User: The target is a DUF7884 domain-containing protein from Bacteria candidate phyla, possibly just one domain of it, and the binder is an 84-residue minibinder.

Target: MIARLLPSPTAARAAAILREVFSGIQGPLSFRLWDGTGVPLSGDKPLCMVAIKSPEAFLHLIRNPSPYHFAEAYVQGKIDLEGDLFSVMPVANQLEEVRLPLLQKLRLVLSLWRR

Starting design: MSEESRRIVERMEKFYEALFEMFMEIREERRRYGRVDEERKRELKRFLRIFKRILKKYRFKSEEARRIVRFLDNQADFMLEELA

Backbone model:
């Protein structure tokens, strides 16, 4: 379990983590990563696209997901929103409700892999 | 005003525009049905308070930027009072 065993987060890796983190969360939302990779959360056409512009922005959001940090990331230009902001707010609230147990586990795994 | 400050202020204005659209939708819902979705109202109030926290985080040097932030803060207060 040494840093040489785990690469830095690629867009493909980030996509897998987003699918895991958001597996129990519903909403007409899709993510778009910095290489163009899409990560839809549900069904058909999303009402909102969340563009995560860099690996650093991704890590910022995943390490401490909250409505405040989401809004802060938007204001700082670390993420962009395309479409209906109303569709993002319920997803952010759902994430707050279930995030700690799952994301703490994933954050630990991520930390060990990035070392 | 610096380019970085301008970019941040512009995104604050866009955030405000989204919050204002939500506010207008809730007001129209109340007008049409005589009641509102209380969860959506609570969510908007939460994001208005978050917005005010973000506005306070930045200490801009430009007087123009400071005036814009003060306006946005006053608008957030107005919306919070109307939703009370």
């Amino acid at each position: 379990m040494i840093a040489r065993l785990l690469p830095s987060p690629t867009a493909a890796r980030a996509a897998a983590i987003l699918r895991e983190v958001f597996s129990g969360i519903q909403g007409p939302l899709s993510f778009r990563l910095w290489d163009g990779t899409g990560v839809p959360l549900s069904g058909d056409k999303p009402l909102c696209m969340v563009a995560i512009k860099s690996p650093e922005a991704f890590l910022h959001l995943i390490r401490n997901p909250s409505p405040y940090h989401f809004a802060e990331a938007y204001v700082q230009g670390k993420i962009d929103l395309e479409g209906d902001l109303f569709s993002v707010m319920p997803v952010a609230n759902q994430l707050e409700e279930v995030r700690l147990p799952l994301l703490q586990k994933l954050r630990l795994v991520l930390s060990l892999w990035r070392r | 005003m610096s380019e970085e400050s301008r970019r941040i202020v512009e995104r604050m204005e866009k955030f405000y525009e989204a919050l204002f659209e939500m506010f207008m939708e809730i007001r129209e819902e109340r007008r049409r049905y005589g009641r509102v979705d209380e969860e959506r109202k609570r969510e908007l109030k939460r994001f208005l308070r978050i917005f005010k926290r973000i506005l306070k985080k930045y200490r801009f040097k430009s007087e123009e930027a400071r005036r814009i932030v003060r306006f946005l803060d006053n608008q957030a207060d107005f919306m919070l009072e109307e939703l009370a």

How does this design sit on the target?

Reply: Every structure here is predicted, and every binding outcome is inferred from those predictions rather than measured. The binder lays two helices across a largely helical surface. On helix 1, R11 forms a salt bridge with target D80 and hydrogen bonds to the backbone of Y74 and I79. Binder M12 and F15 cover target A71, Y74 and V75, while A18, M22 and E25 meet target L85, F86 and M89.

On helix 2, R40 and F47 rest against target F86 and M89, and E43 and R46 hydrogen bond to target N93. Binder I50, R53 and I54 surround target Y68. Further along, K57 pairs with target E72, and Y58, in a loop, hydrogen bonds to target Q76.

User: Briefly, what does M22V do to binding?

Reply: No effect is predicted. Methionine on helix 1 reaches target F86 and M89, whereas the shorter valine keeps only F86. Losing M89 has no apparent cost here, and the starting design remains the parent, the best design so far.

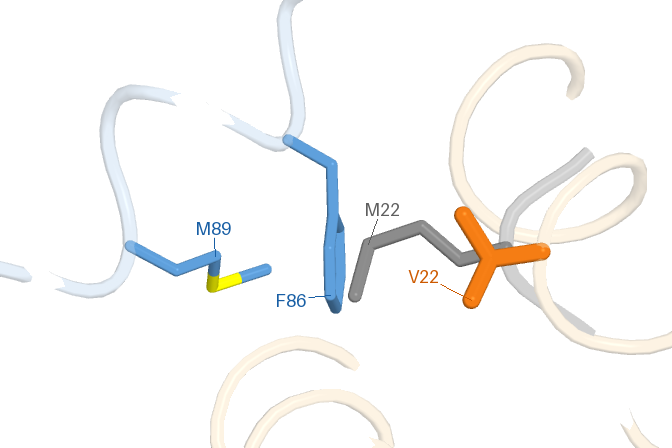
M22V beside target F86 and M89, with the old side chain gray, the new one orange and target residues blue. Only one of the repeated predictions is pictured each time, with dashes for its possible hydrogen bonds; some don't hold up in repeat predictions, and the text doesn't count them.

User: Does the K14S variant bind less or more avidly than the parent?

Reply: About equally, by prediction. The lysine on helix 1 only grazes target Y74. Serine settles against that ring, but so small a side chain probably buries little surface. K14 stays.

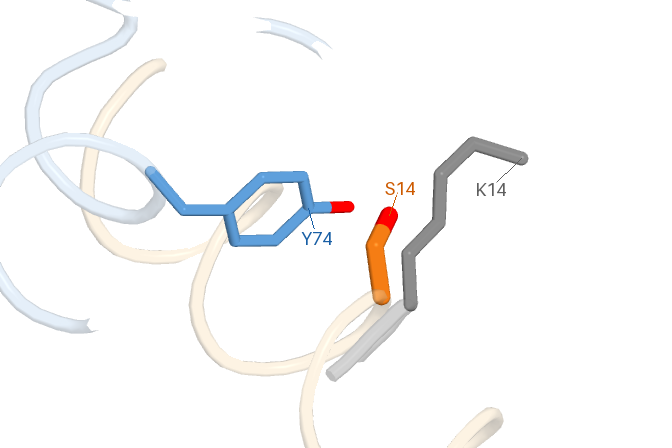
K14S with target Y74.

User: Rate A18V as positive, negative or null for affinity.

Reply: Null, the prediction suggests. Alanine and valine both touch target L85 from helix 1. With valine, binder F15 loses its contact with target Y74, so any benefit from the extra bulk may be offset. The parent is unchanged.

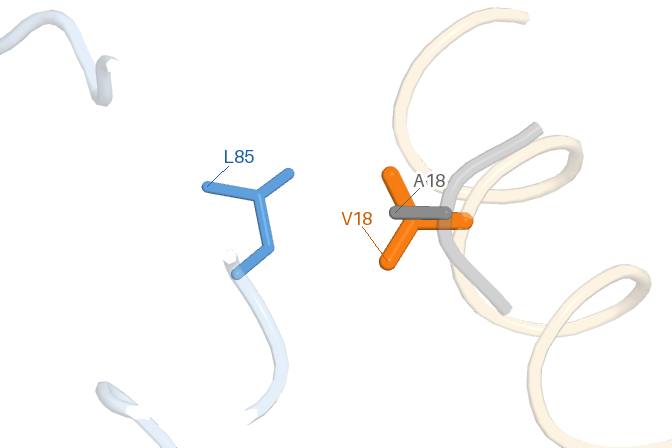
A18V with target L85.

User: Would you expect E43G to loosen the binder's hold?

Reply: No, it is predicted to tighten it. The glutamate on helix 2 hydrogen bonds to target N93, while glycine gives up that bond and merely brushes M89. Elsewhere, binder F47 gains contact with target V88, and K57 packs against target E72. Glycine usually destabilizes a helix, but removing a charged side chain beside a hydrophobic patch may let this one seat more closely. The E43G variant becomes the parent.

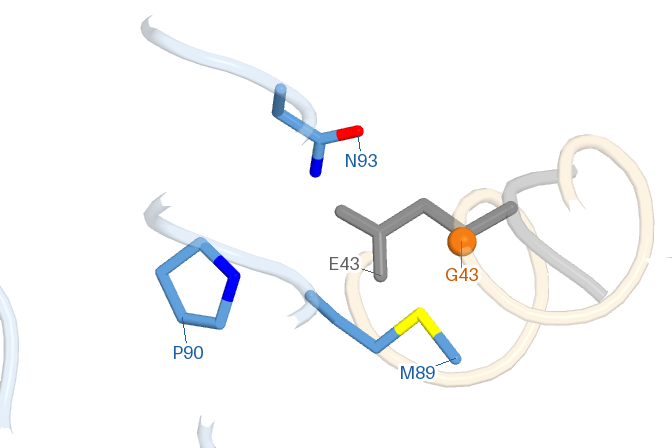
E43G with target M89, P90 and N93.

User: Would M12N/I50Q/Y58R help the binder engage the target?

Reply: No, it is expected to hinder engagement severely, and the variant has no reliable modelled pose. In the parent, M12 covers target V75, I50 lies against P67 and Y68, and Y58 hydrogen bonds to Q76. Polar amides may suit those hydrophobic contacts poorly, and arginine may not reproduce the tyrosine's bond. The damage cannot be assigned to any one substitution, and none is kept.

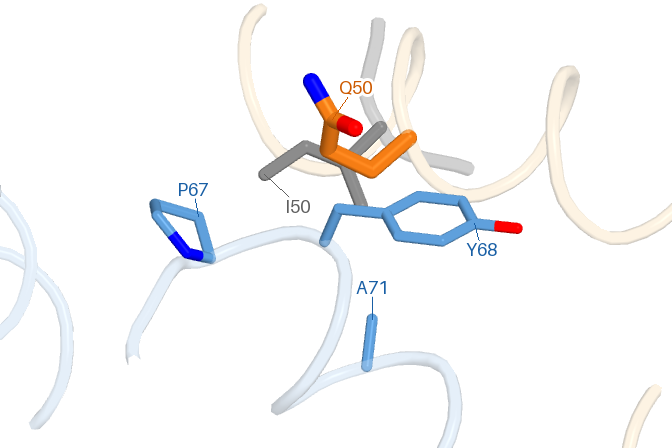
I50Q, one of the three substitutions, with target P67, Y68 and A71.

User: F47H, and its effect on binding?

Reply: Essentially none is predicted. Phenylalanine on helix 2 contacts target V88 and M89, and the smaller, more polar histidine retains only M89. Meanwhile, binder E39 gains a backbone hydrogen bond with target N93 and R46 reaches target P67, which may compensate. The parent keeps F47.

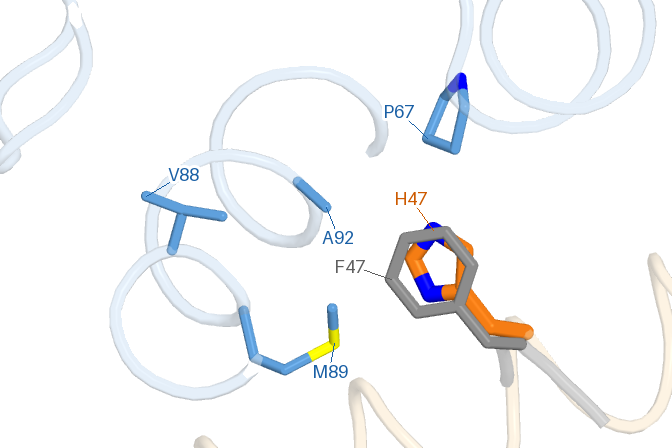
F47H with target P67, V88, M89 and A92.

User: Is the M12L variant a weaker or stronger binder than the parent?

Reply: Neither, as modelled. Leucine covers target V75 as methionine does, as suits an exchange between similar hydrophobic side chains. Binder Y58 trades its hydrogen bond to target Q76 for contact with V75, with no evident net cost. M12 stays.

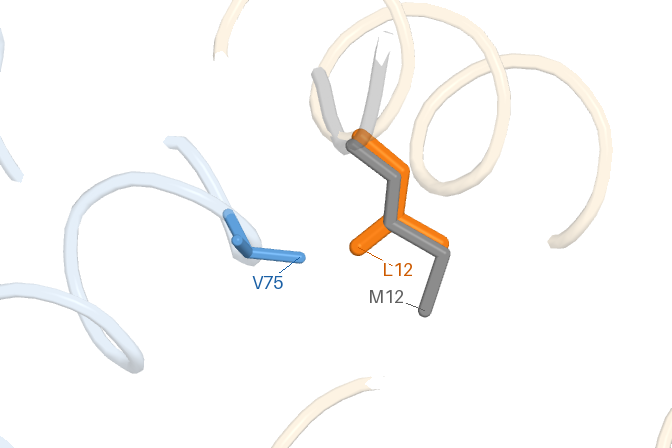
M12L with target V75.

User: Is K14Q/R40Q/R42W positive, negative or null for affinity?

Reply: Most likely null, going by the prediction. Q14 hydrogen bonds to target Y74, which the lysine hardly reaches. On helix 2, Q40 rests on target F86 as arginine does, and position 42 makes no lasting target contact as arginine or tryptophan. The new hydrogen bond brings the set no net gain, perhaps because water competes for it, and the parent stands.

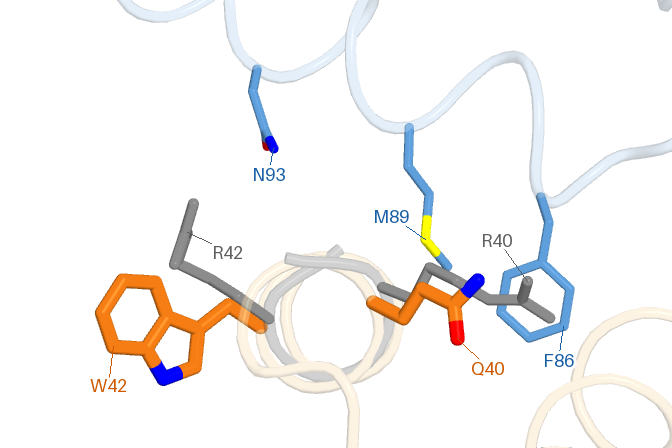
R40Q and R42W with target F86, M89 and N93.

User: Should I54Y loosen the hold on the target?

Reply: Yes, drastically, according to the prediction, which finds no dependable pose for it. Isoleucine on helix 2 fits among target Y68, A71 and V75. A long, rigid tyrosine is probably too large for that space, although without a pose a clash is only an inference. I54 stays.

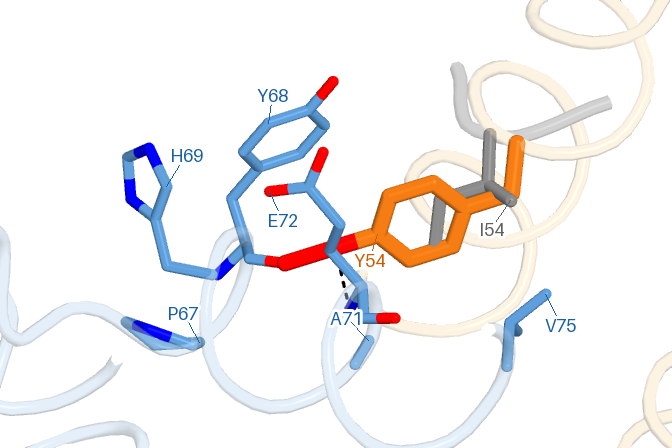
I54Y with target P67, Y68, H69, A71, E72 and V75.

User: Would you expect I26L/R40V/F47I to help engagement?

Reply: Yes, the prediction says it should help. L26 on helix 1 keeps the isoleucine's contact with target F86. V40 touches target F86, M89 and P90, where arginine meets only F86. I47 keeps target M89 and exchanges V88 for A92. Binder F15 also gains target V75, and E39 and R42 engage target N93, though K57 no longer packs against E72.

Compact aliphatic side chains plausibly fit this hydrophobic patch better, but no substitution can be credited alone. All three join E43G in the new parent.

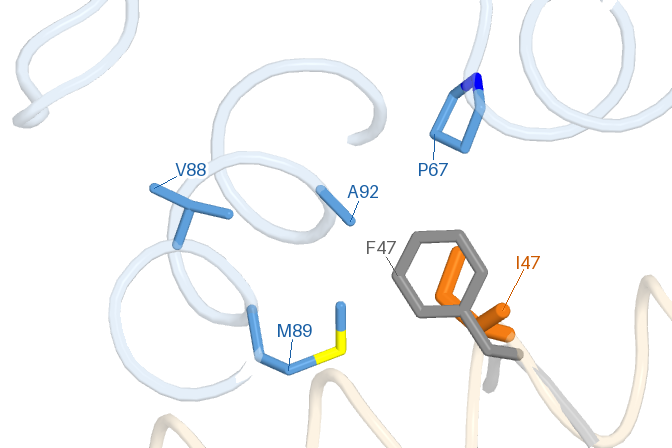
F47I, one of the three substitutions, with target P67, V88, M89 and A92.

User: In short, how does F15L affect binding?

Reply: No real change is predicted. The phenylalanine on helix 1 spans target A71, Y74 and V75, while leucine holds only Y74. The contacts do not explain why that loss costs so little. F15 is retained.

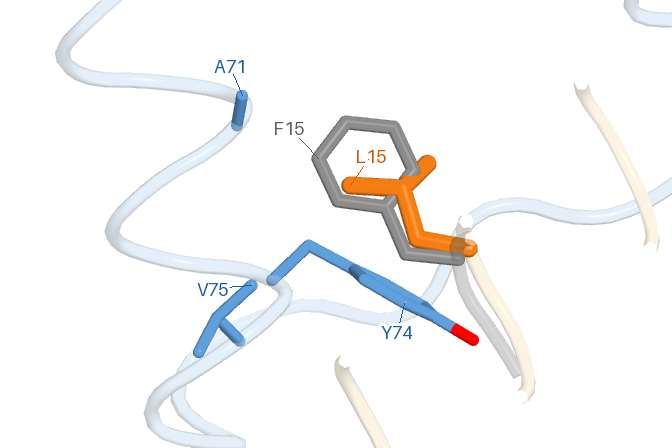
F15L with target A71, Y74 and V75.

User: Does the R27M variant bind less or more avidly than the parent?

Reply: Equally avidly, in the model. Neither side chain at this helix 1 position makes sustained contact with the target, so removing the charge probably leaves the interface undisturbed. The parent stays.

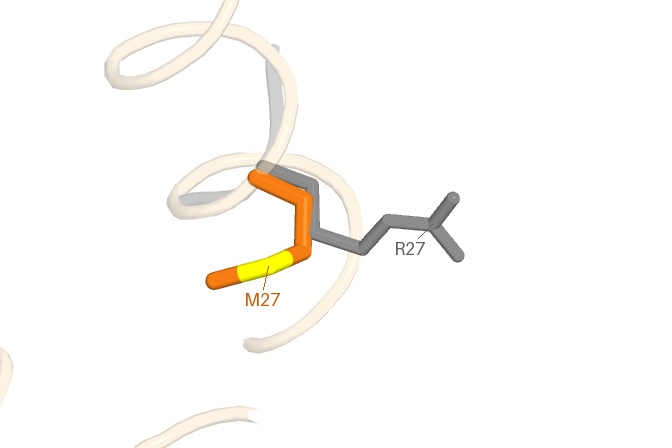
R27M, with no target residue close enough to be drawn.

User: How would you rate R53M for affinity: positive, negative or null?

Reply: The computed effect is null. Both arginine and methionine lie against target Y68 from helix 2. That suggests a long side chain can cover the ring with or without a positive charge. R53 remains.

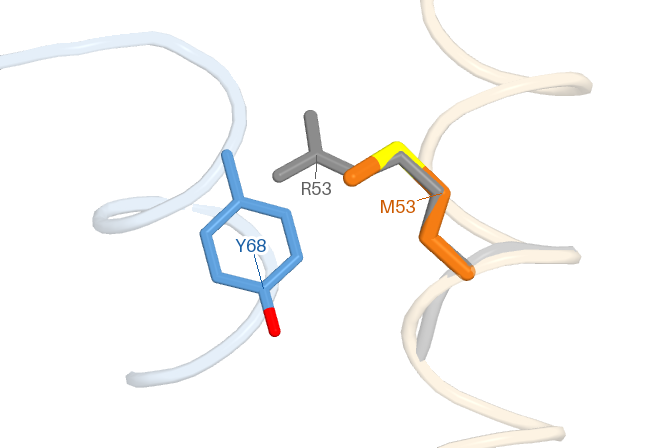
R53M with target Y68.

User: Would E25I loosen the binder's grip?

Reply: No, the predicted grip is unchanged. Glutamate on helix 1 already leans on target F86, and isoleucine does the same. A hydrophobic residue might seem the better partner, but it reaches nothing new, and it is not adopted.

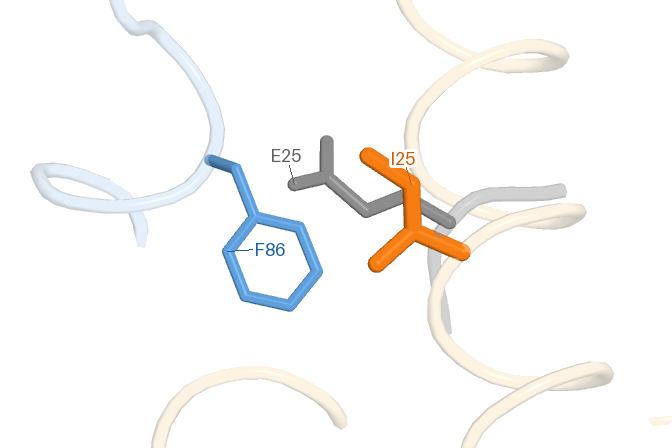
E25I with target F86.

User: Should K14V help the binder engage?

Reply: No, modelled engagement seems unaffected. Valine, like lysine, only skims target Y74. Together with the serine and glutamine variants, this suggests that position 14 is peripheral and tolerant. The parent keeps its lysine.

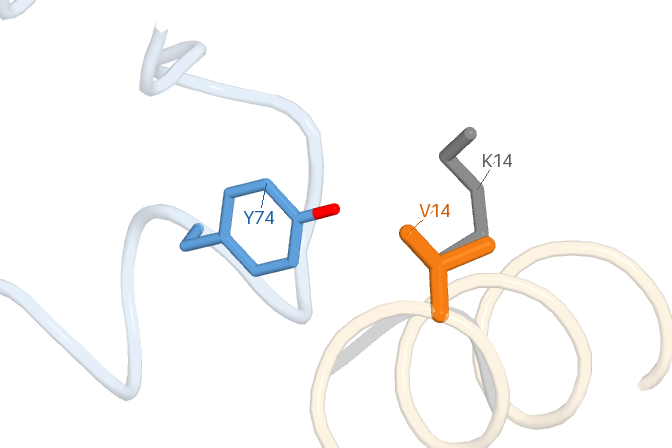
K14V with target Y74.

User: Briefly, what does M22V do to binding in the current parent?

Reply: It is predicted to improve it. Methionine now touches target L85, F86 and M89. Valine keeps all of these, and binder L44 gains contact with target M89. In the starting design, the same substitution loses M89 and changes little. The intervening substitutions may let the helices sit so that a shorter side chain suffices and leaves room for L44. This variant becomes the parent.

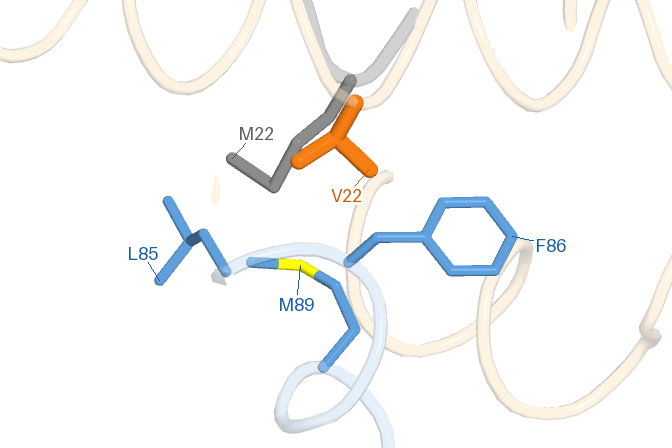
M22V with target L85, F86 and M89.

User: Is the F15M variant less or more avid than that parent?

Reply: About equally avid, by prediction. Flexible methionine covers target A71, Y74 and V75 just as phenylalanine does. Since leucine is also tolerated, the position seems not to need an aromatic ring. F15 stays.

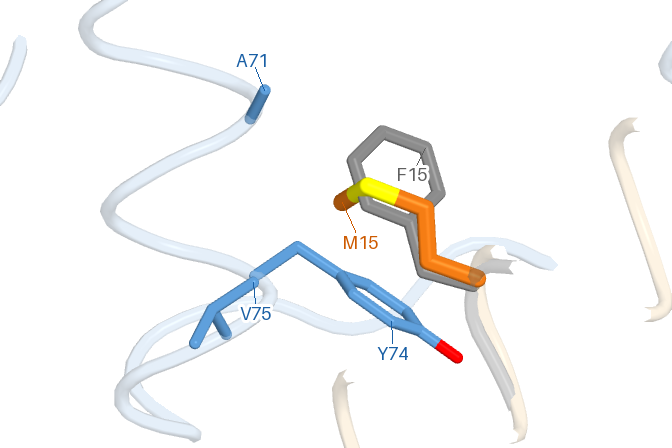
F15M with target A71, Y74 and V75.

User: Rate L44H for affinity: positive, negative or null?

Reply: Null is the expectation. Histidine on helix 2 preserves the leucine's contact with target M89. The site may be exposed enough to accept a more polar side chain, and the parent keeps L44.

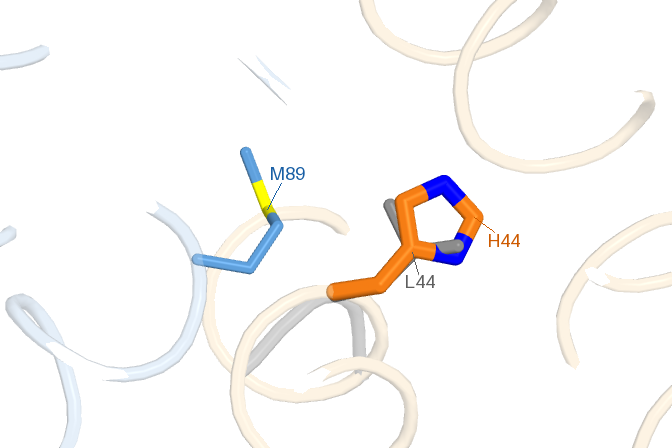
L44H with target M89.

User: Which design comes out best overall?

Reply: The one carrying M22V/I26L/R40V/E43G/F47I. It is predicted to bind far better than the starting design, and its interface is modelled with confidence.

Final design: MSEESRRIVERMEKFYEALFEVFMELREERRRYGRVDEEVKRGLKRILRIFKRILKKYRFKSEEARRIVRFLDNQADFMLEELA

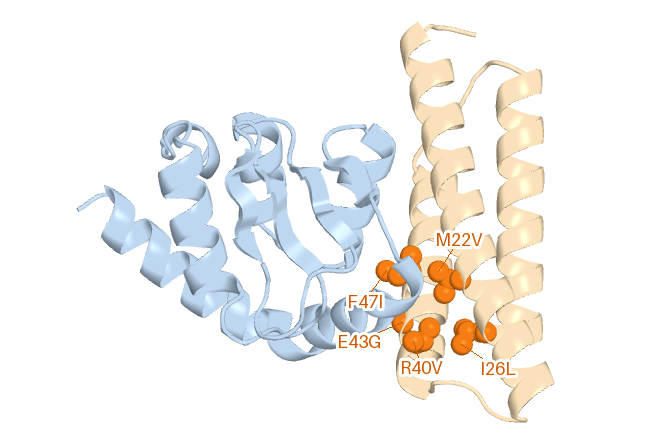
The final complex, with the target pale blue, the binder pale orange and the side chains that differ from the start as orange spheres.

User: What does this target want from a binder?

Reply: The predictions favor compact hydrophobic side chains over target L85, F86, M89, P90 and A92. Binder V22, L26, V40 and I47 supply them, although the last three are supported only as a group and the benefit of V22 depends on its surroundings. Glycine is favored over glutamate at binder position 43, where the final backbone hydrogen bonds to target N93.

Across target P67, Y68, A71, Y74 and V75, the favored design keeps hydrophobic residues at binder positions 12, 15, 50 and 54. Leucine serves at 12, and leucine or methionine at 15. Polar contacts frame these patches: binder R11 with target D80, K57 with E72, R42 with E97, and E39 and R46 with N93. Their individual worth is not established.

The predictions argue against tyrosine at binder position 54, probably because of its bulk, and against combining polar residues at 12 and 50 with arginine at 58. The substitutions at 14, 18, 25, 27, 44 and 53 change little, so a new contact or a greasier side chain does not by itself bring better predicted binding.